# Nanobody mutations against a bacterial ATPase AAA-type core domain-containing protein

Target sequence: MFSNRFGKKAIYLLDEPEAALSPARQLAFLQIIKELEQEAQFIIATHSPILLGYPHAQIIDFDARPIRETRYEDTMHYIITRRFLENRSKMLQELFDEGDE

Starting nanobody, numbered sequentially along the chain: EVQVVESGGGLVQPGGSLRLSCAASGFTSDVPPDVIGWYRQAPGNQHERVAIILFDGTTFYPDSVKGRFTISRDNAKNTGYLQMNSLKSEDTAVYYCATIVFGEDGSVITYWGQGTQVTVSS

Structure prediction before any mutation:
């Protein structure tokens, strides 16, 4: 019987892993992260609103001055993506100046 | 039908090496598996993950095999490999390959092979 004790966890650095993954496959990848995190710590550089949404993830905003931790709902990735998905036609009209006419 | 077949097991002396292969076939599309893992089970024990390789090439090994085992993959052949060096009697087990596919609906599907026996004995 192997021990349930945790020693040192391995640390894995991932750089934009979502680049190779569709949104659905990004969701599947979260399940793999969940299985592996008991034995490893993941540090992920990402622009994905899906990967950023991993439950209880600490999110560091490197564009903030000073650099700071942020909540998922306060990330520009979440805010812009949510707005676009909920208001696609209106947002595109504003971007292309079609609403002036 | 998806099939996963391990090969390369056998009897080896302590300090020796073996290379396991994991060939996967029968997927409905020609995309390689997203994750390949190697697991082992000795009698009376639960499965132990001994190596995993992600779609981006990132690998993970527990301390028990780190530095001795190396996982790799050949996506063109849908084949995974486990190079096992400096084998110890504690490595005696049945070794199973898992090929893991991320579904287009967000599901995770694992296909297991039948296992290959590795015995490390004088």
């Amino acid at each position: 019987m192997f021990s349930n004790r945790f020693g040192k966890k391995a640390i894995y650095l991932l750089d934009e892993p979502e680049a190779a993954l569709s949104p659905a496959r990004q969701l599947a990848f979260l399940q793999i992260i969940k299985e592996l995190e008991q034995e490893a710590q993941f540090i992920i550089a990402t622009h994905s609103p899906i990967l950023l949404g991993y439950p209880h993830a600490q999110i560091i905003d490197f564009d903030a001055r000073p650099i700071r931790e942020t909540r998922y709902e306060d990330t520009m990735h979440y805010i812009i993506t949510r707005r676009f998905l909920e208001n696609r036609s209106k947002m595109l009209q504003e971007l292309f100046d079609e609403g002036d006419e | 039908e998806v099939q996963v077949v391990e090969s390369g097991g056998g009897l080896v002396q302590p300090g020796g090496s073996l290379r396991l292969s994991c060939a996967a076939s029968g997927f409905t599309s020609d995309v390689p598996p997203d994750v390949i893992g190697w697991y082992r089970q000795a009698p009376g024990n639960q499965h132990e993950r001994v190596a995993i390789i992600l779609f981006d090439g990132t690998t993970f090994y527990p301390d028990s095999v780190k530095g001795r085992f190396t996982i790799s993959r050949d996506n063109a052949k849908n084949t995974g490999y486990l190079q096992m060096n400096s084998l110890k009697s504690e490595d005696t087990a049945v070794y199973y390959c898992a090929t893991i596919v991320f579904g287009e609906d967000g599901s995770v599907i694992t296909y297991w092979g039948q296992g290959t026996q590795v015995t490390v004995s004088s």

All structures and binding outcomes here are computed, and none has been measured.

## Candidate 1: F55V/T58S

In the binder's CDR2, F55 rests against target P17, L21 and F29, and T58 against target L14. F55V/T58S on the binder: predicted binding is far down from the starting design, which remains the working design. The variant cannot be placed reliably on the target. Losing the large aromatic ring is a plausible cause, though neither mutation is isolated.

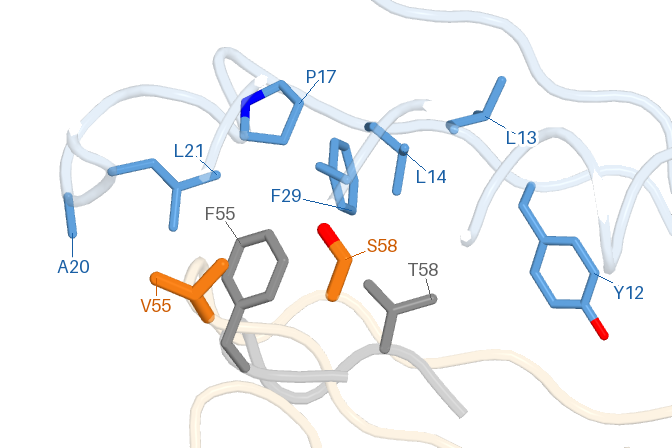
F55V/T58S, with old side chains in gray, new ones in orange and target Y12, L13, L14, P17, A20, L21 and F29 in blue. Each close-up shows one of several predicted models, with close polar atoms joined by dashes; the discussion ignores those that don't recur across predictions.

## Candidate 2: F55R

Binder F55 now changes alone, offering arginine to target P17, L21 and F29. According to the prediction, F55R makes the binder much worse at holding the target, so F55 stays. No dependable pose emerges. These nonpolar residues probably cannot compensate a charged side chain for the water it sheds on burial.

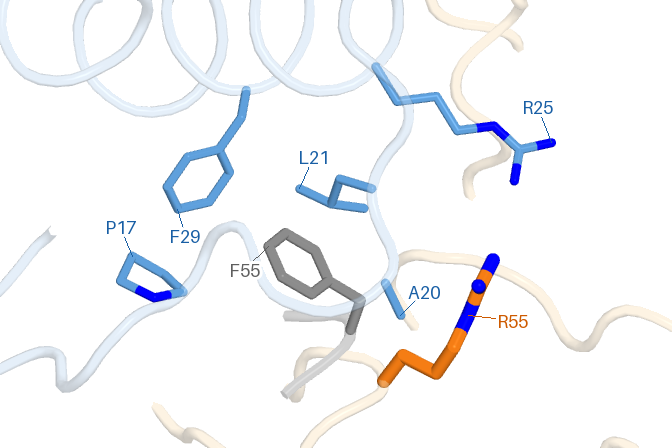
F55R with target P17, A20, L21, R25 and F29.

## Candidate 3: F60L/Y61R

Further along CDR2, F60 lies against target Y12 and A40, while Y61 only grazes Y12. The predicted binding outlook for F60L/Y61R is likely neutral, and the pair is not kept. L60 meets target Y12 and F42, and R61 makes a backbone hydrogen bond to Y12. Position 60 apparently can do without a ring, although the mutations could be offsetting each other.

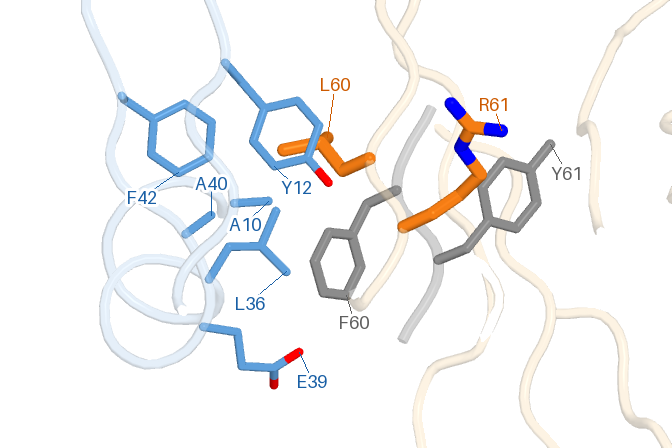
F60L/Y61R with target A10, Y12, L36, E39, A40 and F42.

## Candidate 4: F60I

Isoleucine replaces the binder's F60 ring beside target Y12 and A40. Applied to the working design, F60I favors predicted binding and is carried forward. I60 keeps target Y12 and exchanges A40 for F42. A compact, branched hydrophobe may fit these two aromatic residues better than another ring does.

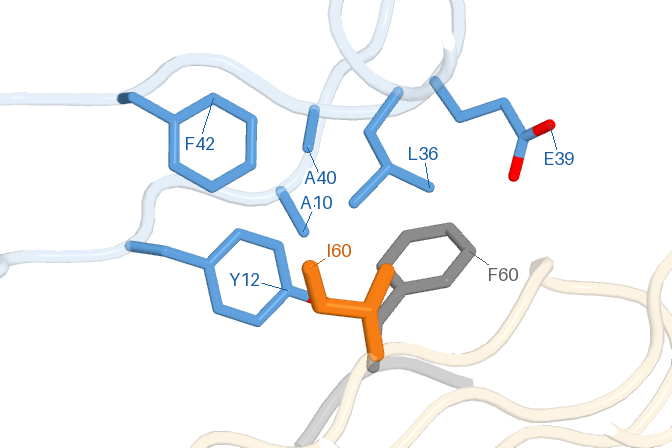
F60I with target A10, Y12, L36, E39, A40 and F42.

## Candidate 5: I60Y

Binder I60, in contact with target Y12 and F42, becomes tyrosine. It seems from the prediction that the I60Y variant binds far less strongly than the working design, which keeps I60. Its placement is too uncertain to read contacts from. Tyrosine restores the bulk of a ring and adds a hydroxyl that may lack a partner here.

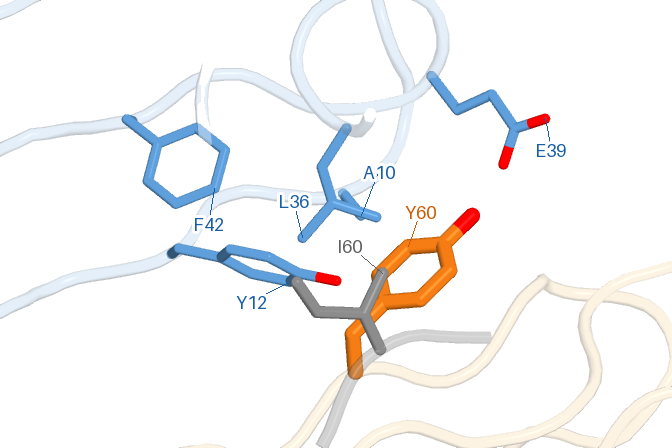
I60Y with target A10, Y12, L36, E39 and F42.

## Candidate 6: F102D

In CDR3, F102 lies along a helical stretch of the target, touching R25, A28, F29 and I32. F102D on the binder: computed binding is sharply down, and the mutation is dropped. No convincing pose is found. Aspartate could in principle pair with target R25, but it is probably too short and polar to cover the surrounding hydrophobic surface.

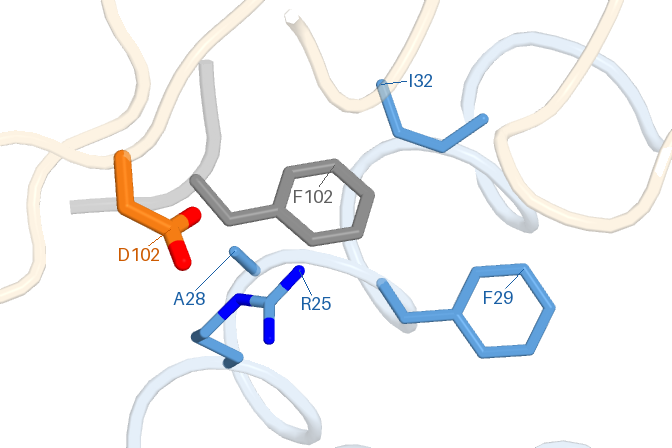
F102D laid onto the earlier design's pose, with target R25, A28, F29 and I32.

## Candidate 7: L54V/S107R

In the working design, CDR2 residue L54 brushes target F29, I32 and L36, and CDR3 residue S107 just reaches target A28. According to the prediction, L54V/S107R makes the binder far worse at holding the target, and both mutations are discarded. There is no trustworthy pose to inspect. The shorter valine, the bulky charged arginine or both could be responsible.

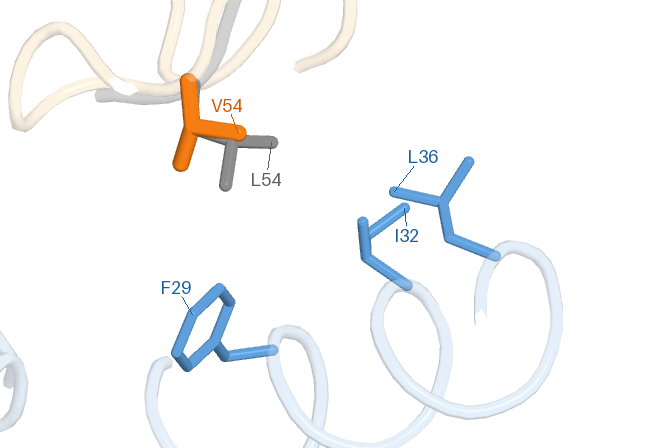
L54V with target F29, I32 and L36.

## Candidate 8: F102M/G103F

Binder F102 covers target R25, A28, F29 and I32, while its neighbor G103 skims target A24 and R25. The computed outlook for F102M/G103F is likely neutral, so the working design stands. M102 still contacts target A28, F29 and I32 and forms a backbone hydrogen bond to R25, while F103 stays peripheral. Methionine seems to preserve the nonpolar cover that aspartate cannot supply.

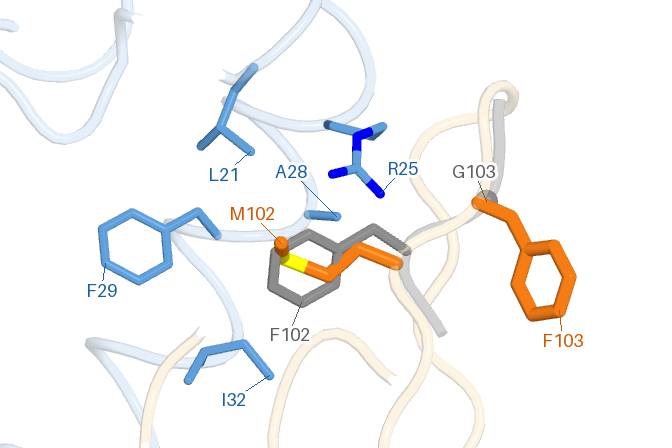
F102M/G103F with target L21, R25, A28, F29 and I32.

## Candidate 9: T58L

Binder T58, which sits against target L14, becomes the larger, nonpolar leucine. Applied to the working design, T58L is predicted to be binding-neutral and is not adopted. L58 reaches target Y12 as well as L14. The position appears to have room for extra bulk without rewarding it.

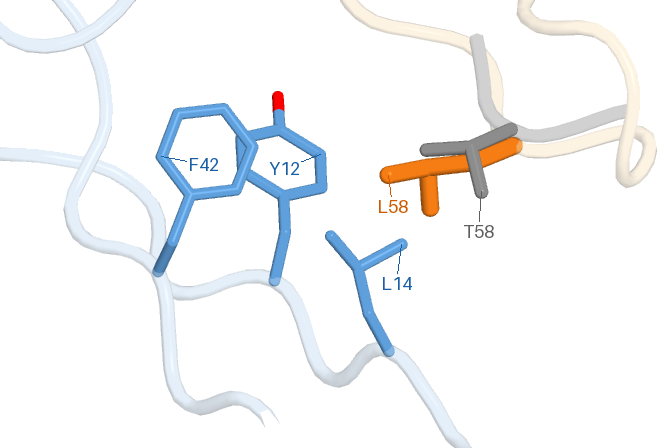
T58L with target Y12, L14 and F42.

## Candidate 10: T59A

T59 in CDR2 makes only glancing contact with target Y12. It seems that the modelled T59A variant binds more strongly than the working design, and it takes over that role. A59 touches target Y12 just as lightly, so the contacts do not explain the gain.

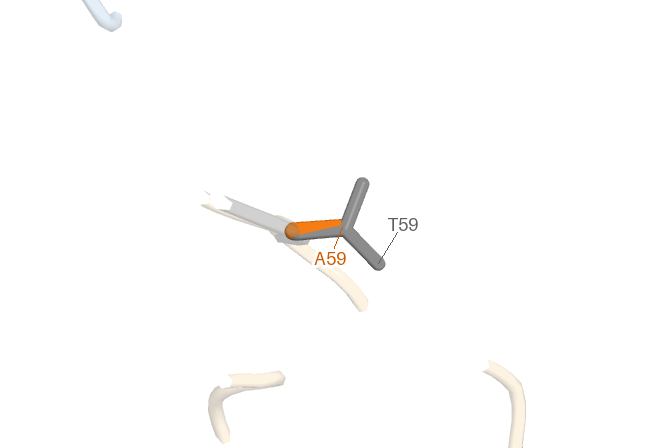
T59A, with no target residue close enough to be drawn.

## Candidate 11: V35A/D56T

V35 in CDR1 has no consistent target contact, and D56 in CDR2 grazes target L14. V35A/D56T on the binder: predicted binding is up, and both mutations join the working design.

A35 still has no steady partner, while T56 brushes target L14 and P17. Elsewhere, binder R49 gains a salt bridge to target E35, L54 settles against target L36, and V108 against target I32. Removing a charge beside nonpolar residues may help, but an indirect effect of A35 is also possible.

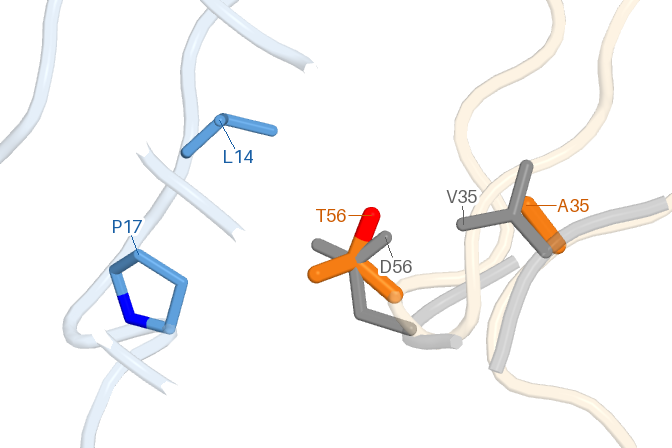
V35A/D56T with target L14 and P17.

## Candidate 12: A59T/I60F

Two binder positions return to their starting residues: A59, which skims target Y12, and I60, which rests on target Y12 and F42. According to the prediction, A59T/I60F makes the binder worse at holding the target, and it is set aside. T59 forms a backbone hydrogen bond to target Y12, and F60 spreads across target Y12, L36, A40 and F42. Broader contact evidently need not mean a better fit.

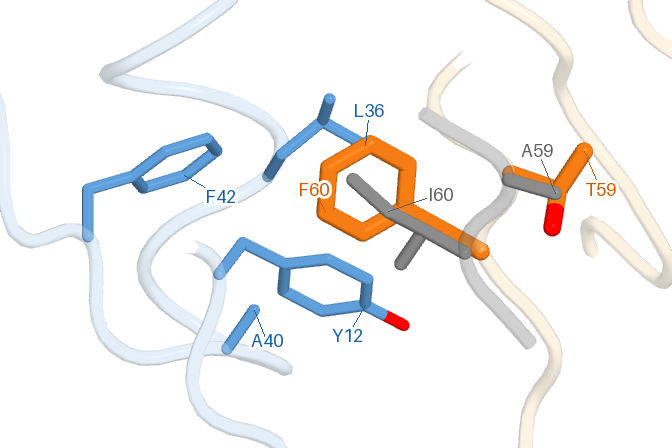
A59T/I60F with target Y12, L36, A40 and F42.

## Candidate 13: I60F

Binder I60, against target Y12 and F42, now reverts with A59 left in place. The predicted binding outlook for I60F is likely negative, so I60 stays. F60 again touches target Y12, L36, A40 and F42, while framework residue R49 loses its packing against target L36. The ring alone is enough to cause a decline, perhaps by crowding its neighbors.

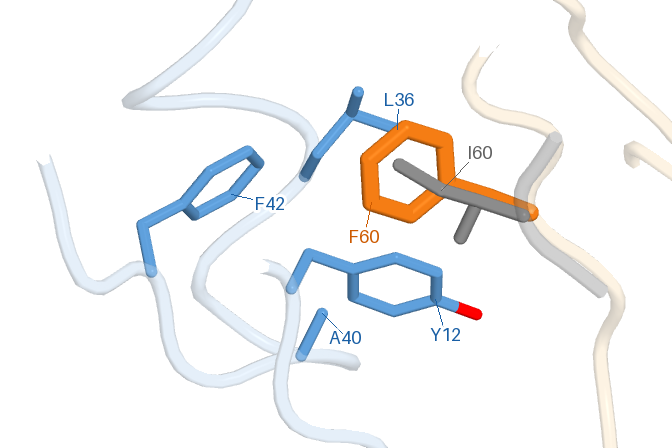
I60F with target Y12, L36, A40 and F42.

## Candidate 14: A59I

Binder A59, only just in reach of target Y12, grows to isoleucine. Applied to the working design, A59I is binding-neutral in the prediction and is not kept. I59 remains marginal. Binder T56 gains packing on target P17 and I60 on target L36, while F102 loses it on target L21. Since isoleucine is tolerated, small size alone is unlikely to explain alanine's advantage over threonine.

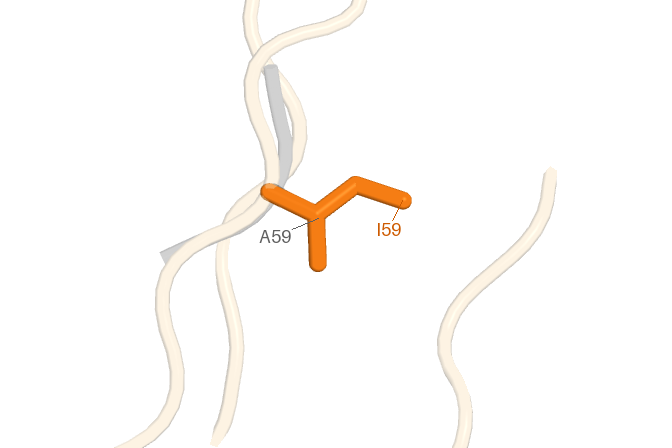
A59I, with no target residue near enough to be shown.

## Candidate 15: T56F/I60S

Binder T56 lightly touches target L14 and P17, and I60 sits against target Y12 and F42. It seems from the prediction that T56F/I60S binds much less strongly than the working design, and it is dropped.

F56 contacts target L14 and F29, while S60 keeps target Y12 and hydrogen-bonds to E39. Binder A59 adds a backbone hydrogen bond to target Y12. However, F55 loses target P17 and F29, and T58 loses target L14. The new ring may displace its neighbors, serine may leave target F42 uncovered, or both.

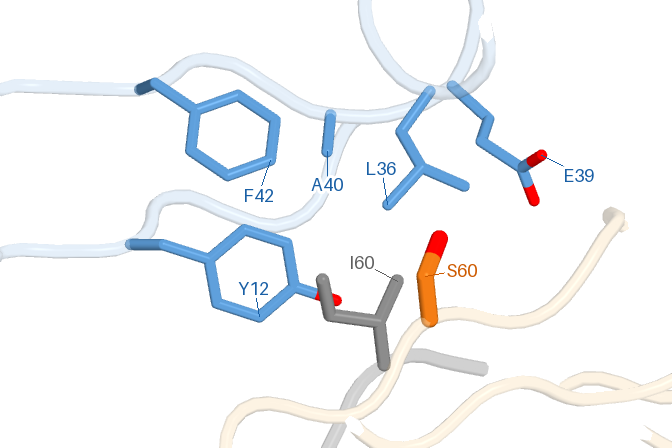
I60S with target Y12, L36, E39, A40 and F42.

## Candidate 16: L54F

Binder L54, now resting on target L36, becomes phenylalanine. L54F on the binder: expected binding is far down, and L54 is retained. F54 reaches target F29, I32 and L36, and binder Y61 gains a backbone hydrogen bond to target Y12, but R49 loses its salt bridge to target E35. The ring may be too large to fit without shifting the interface.

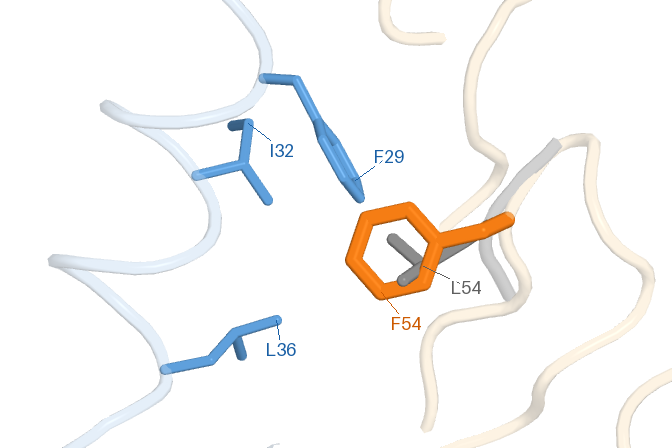
L54F with target F29, I32 and L36.

## Candidate 17: G103R/G106A

In CDR3, G103 grazes target A24 and R25, and G106 makes a backbone hydrogen bond to target Q31. According to the prediction, G103R/G106A makes the binder better at holding the target, and both mutations are carried forward.

A106 keeps the hydrogen bond and adds packing against target A24 and L27. R103 remains peripheral, and F102 loses its packing on target L21. The new methyl contact is a plausible contributor, and replacing glycines may stiffen the loop, but neither mutation is tested alone.

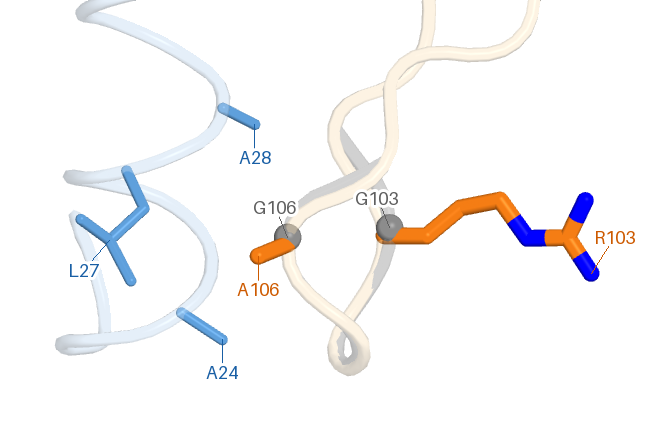
G103R/G106A with target A24, L27 and A28.

## Candidate 18: I60F

With the altered CDR3 in place, phenylalanine again replaces binder I60 beside target Y12 and F42. The computed binding outlook for I60F is likely negative, and I60 is kept. F60 touches the same residues, so the contacts give no explanation, but the result agrees with the earlier preference for isoleucine.

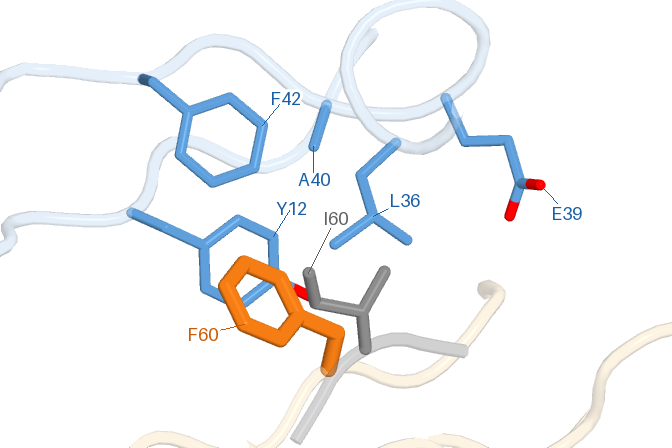
I60F with target Y12, L36, E39, A40 and F42.

## The resulting design

The best design overall carries V35A/D56T/T59A/F60I/G103R/G106A. It is predicted to bind far better than the starting nanobody, and its interface is modelled with confidence.

Final sequence: EVQVVESGGGLVQPGGSLRLSCAASGFTSDVPPDAIGWYRQAPGNQHERVAIILFTGTAIYPDSVKGRFTISRDNAKNTGYLQMNSLKSEDTAVYYCATIVFREDASVITYWGQGTQVTVSS

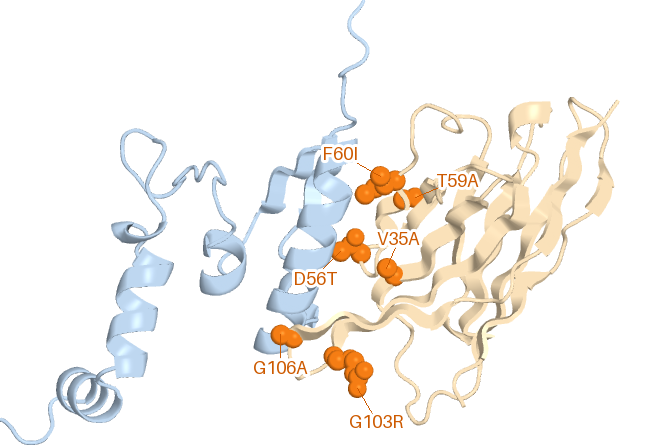
The whole final complex, with the target in pale blue, the binder in pale orange and side chains that differ from the start as orange spheres.

## What this target wants from a binder

The predictions favor a largely hydrophobic interface with carefully sized side chains. In CDR2, they favor an aromatic F55 against target P17, L21 and F29, aliphatic I52 and L54 against target L36, and a compact I60 against target Y12 and F42. Uncharged T56 and T58 cover target L14, and alanine or isoleucine is preferred to threonine at binder position 59.

In CDR3, they favor a large nonpolar residue at 102 against target A28, F29 and I32, with V108 alongside. A106, introduced together with R103, fits against target A24 and L27 while keeping the backbone bond to Q31. Polar contacts complete the modelled interface, though these positions are never varied: binder D34 with target R25, R49 with target E39, and E104 with target S22.

The predictions argue against arginine at binder position 55, aspartate at 102, and aromatic rings at 54 or 60. The pairs F55V/T58S, L54V/S107R and T56F/I60S are also strongly disfavored. Extra contacts alone are a poor guide, since several larger side chains touch more of the target without improving predicted binding.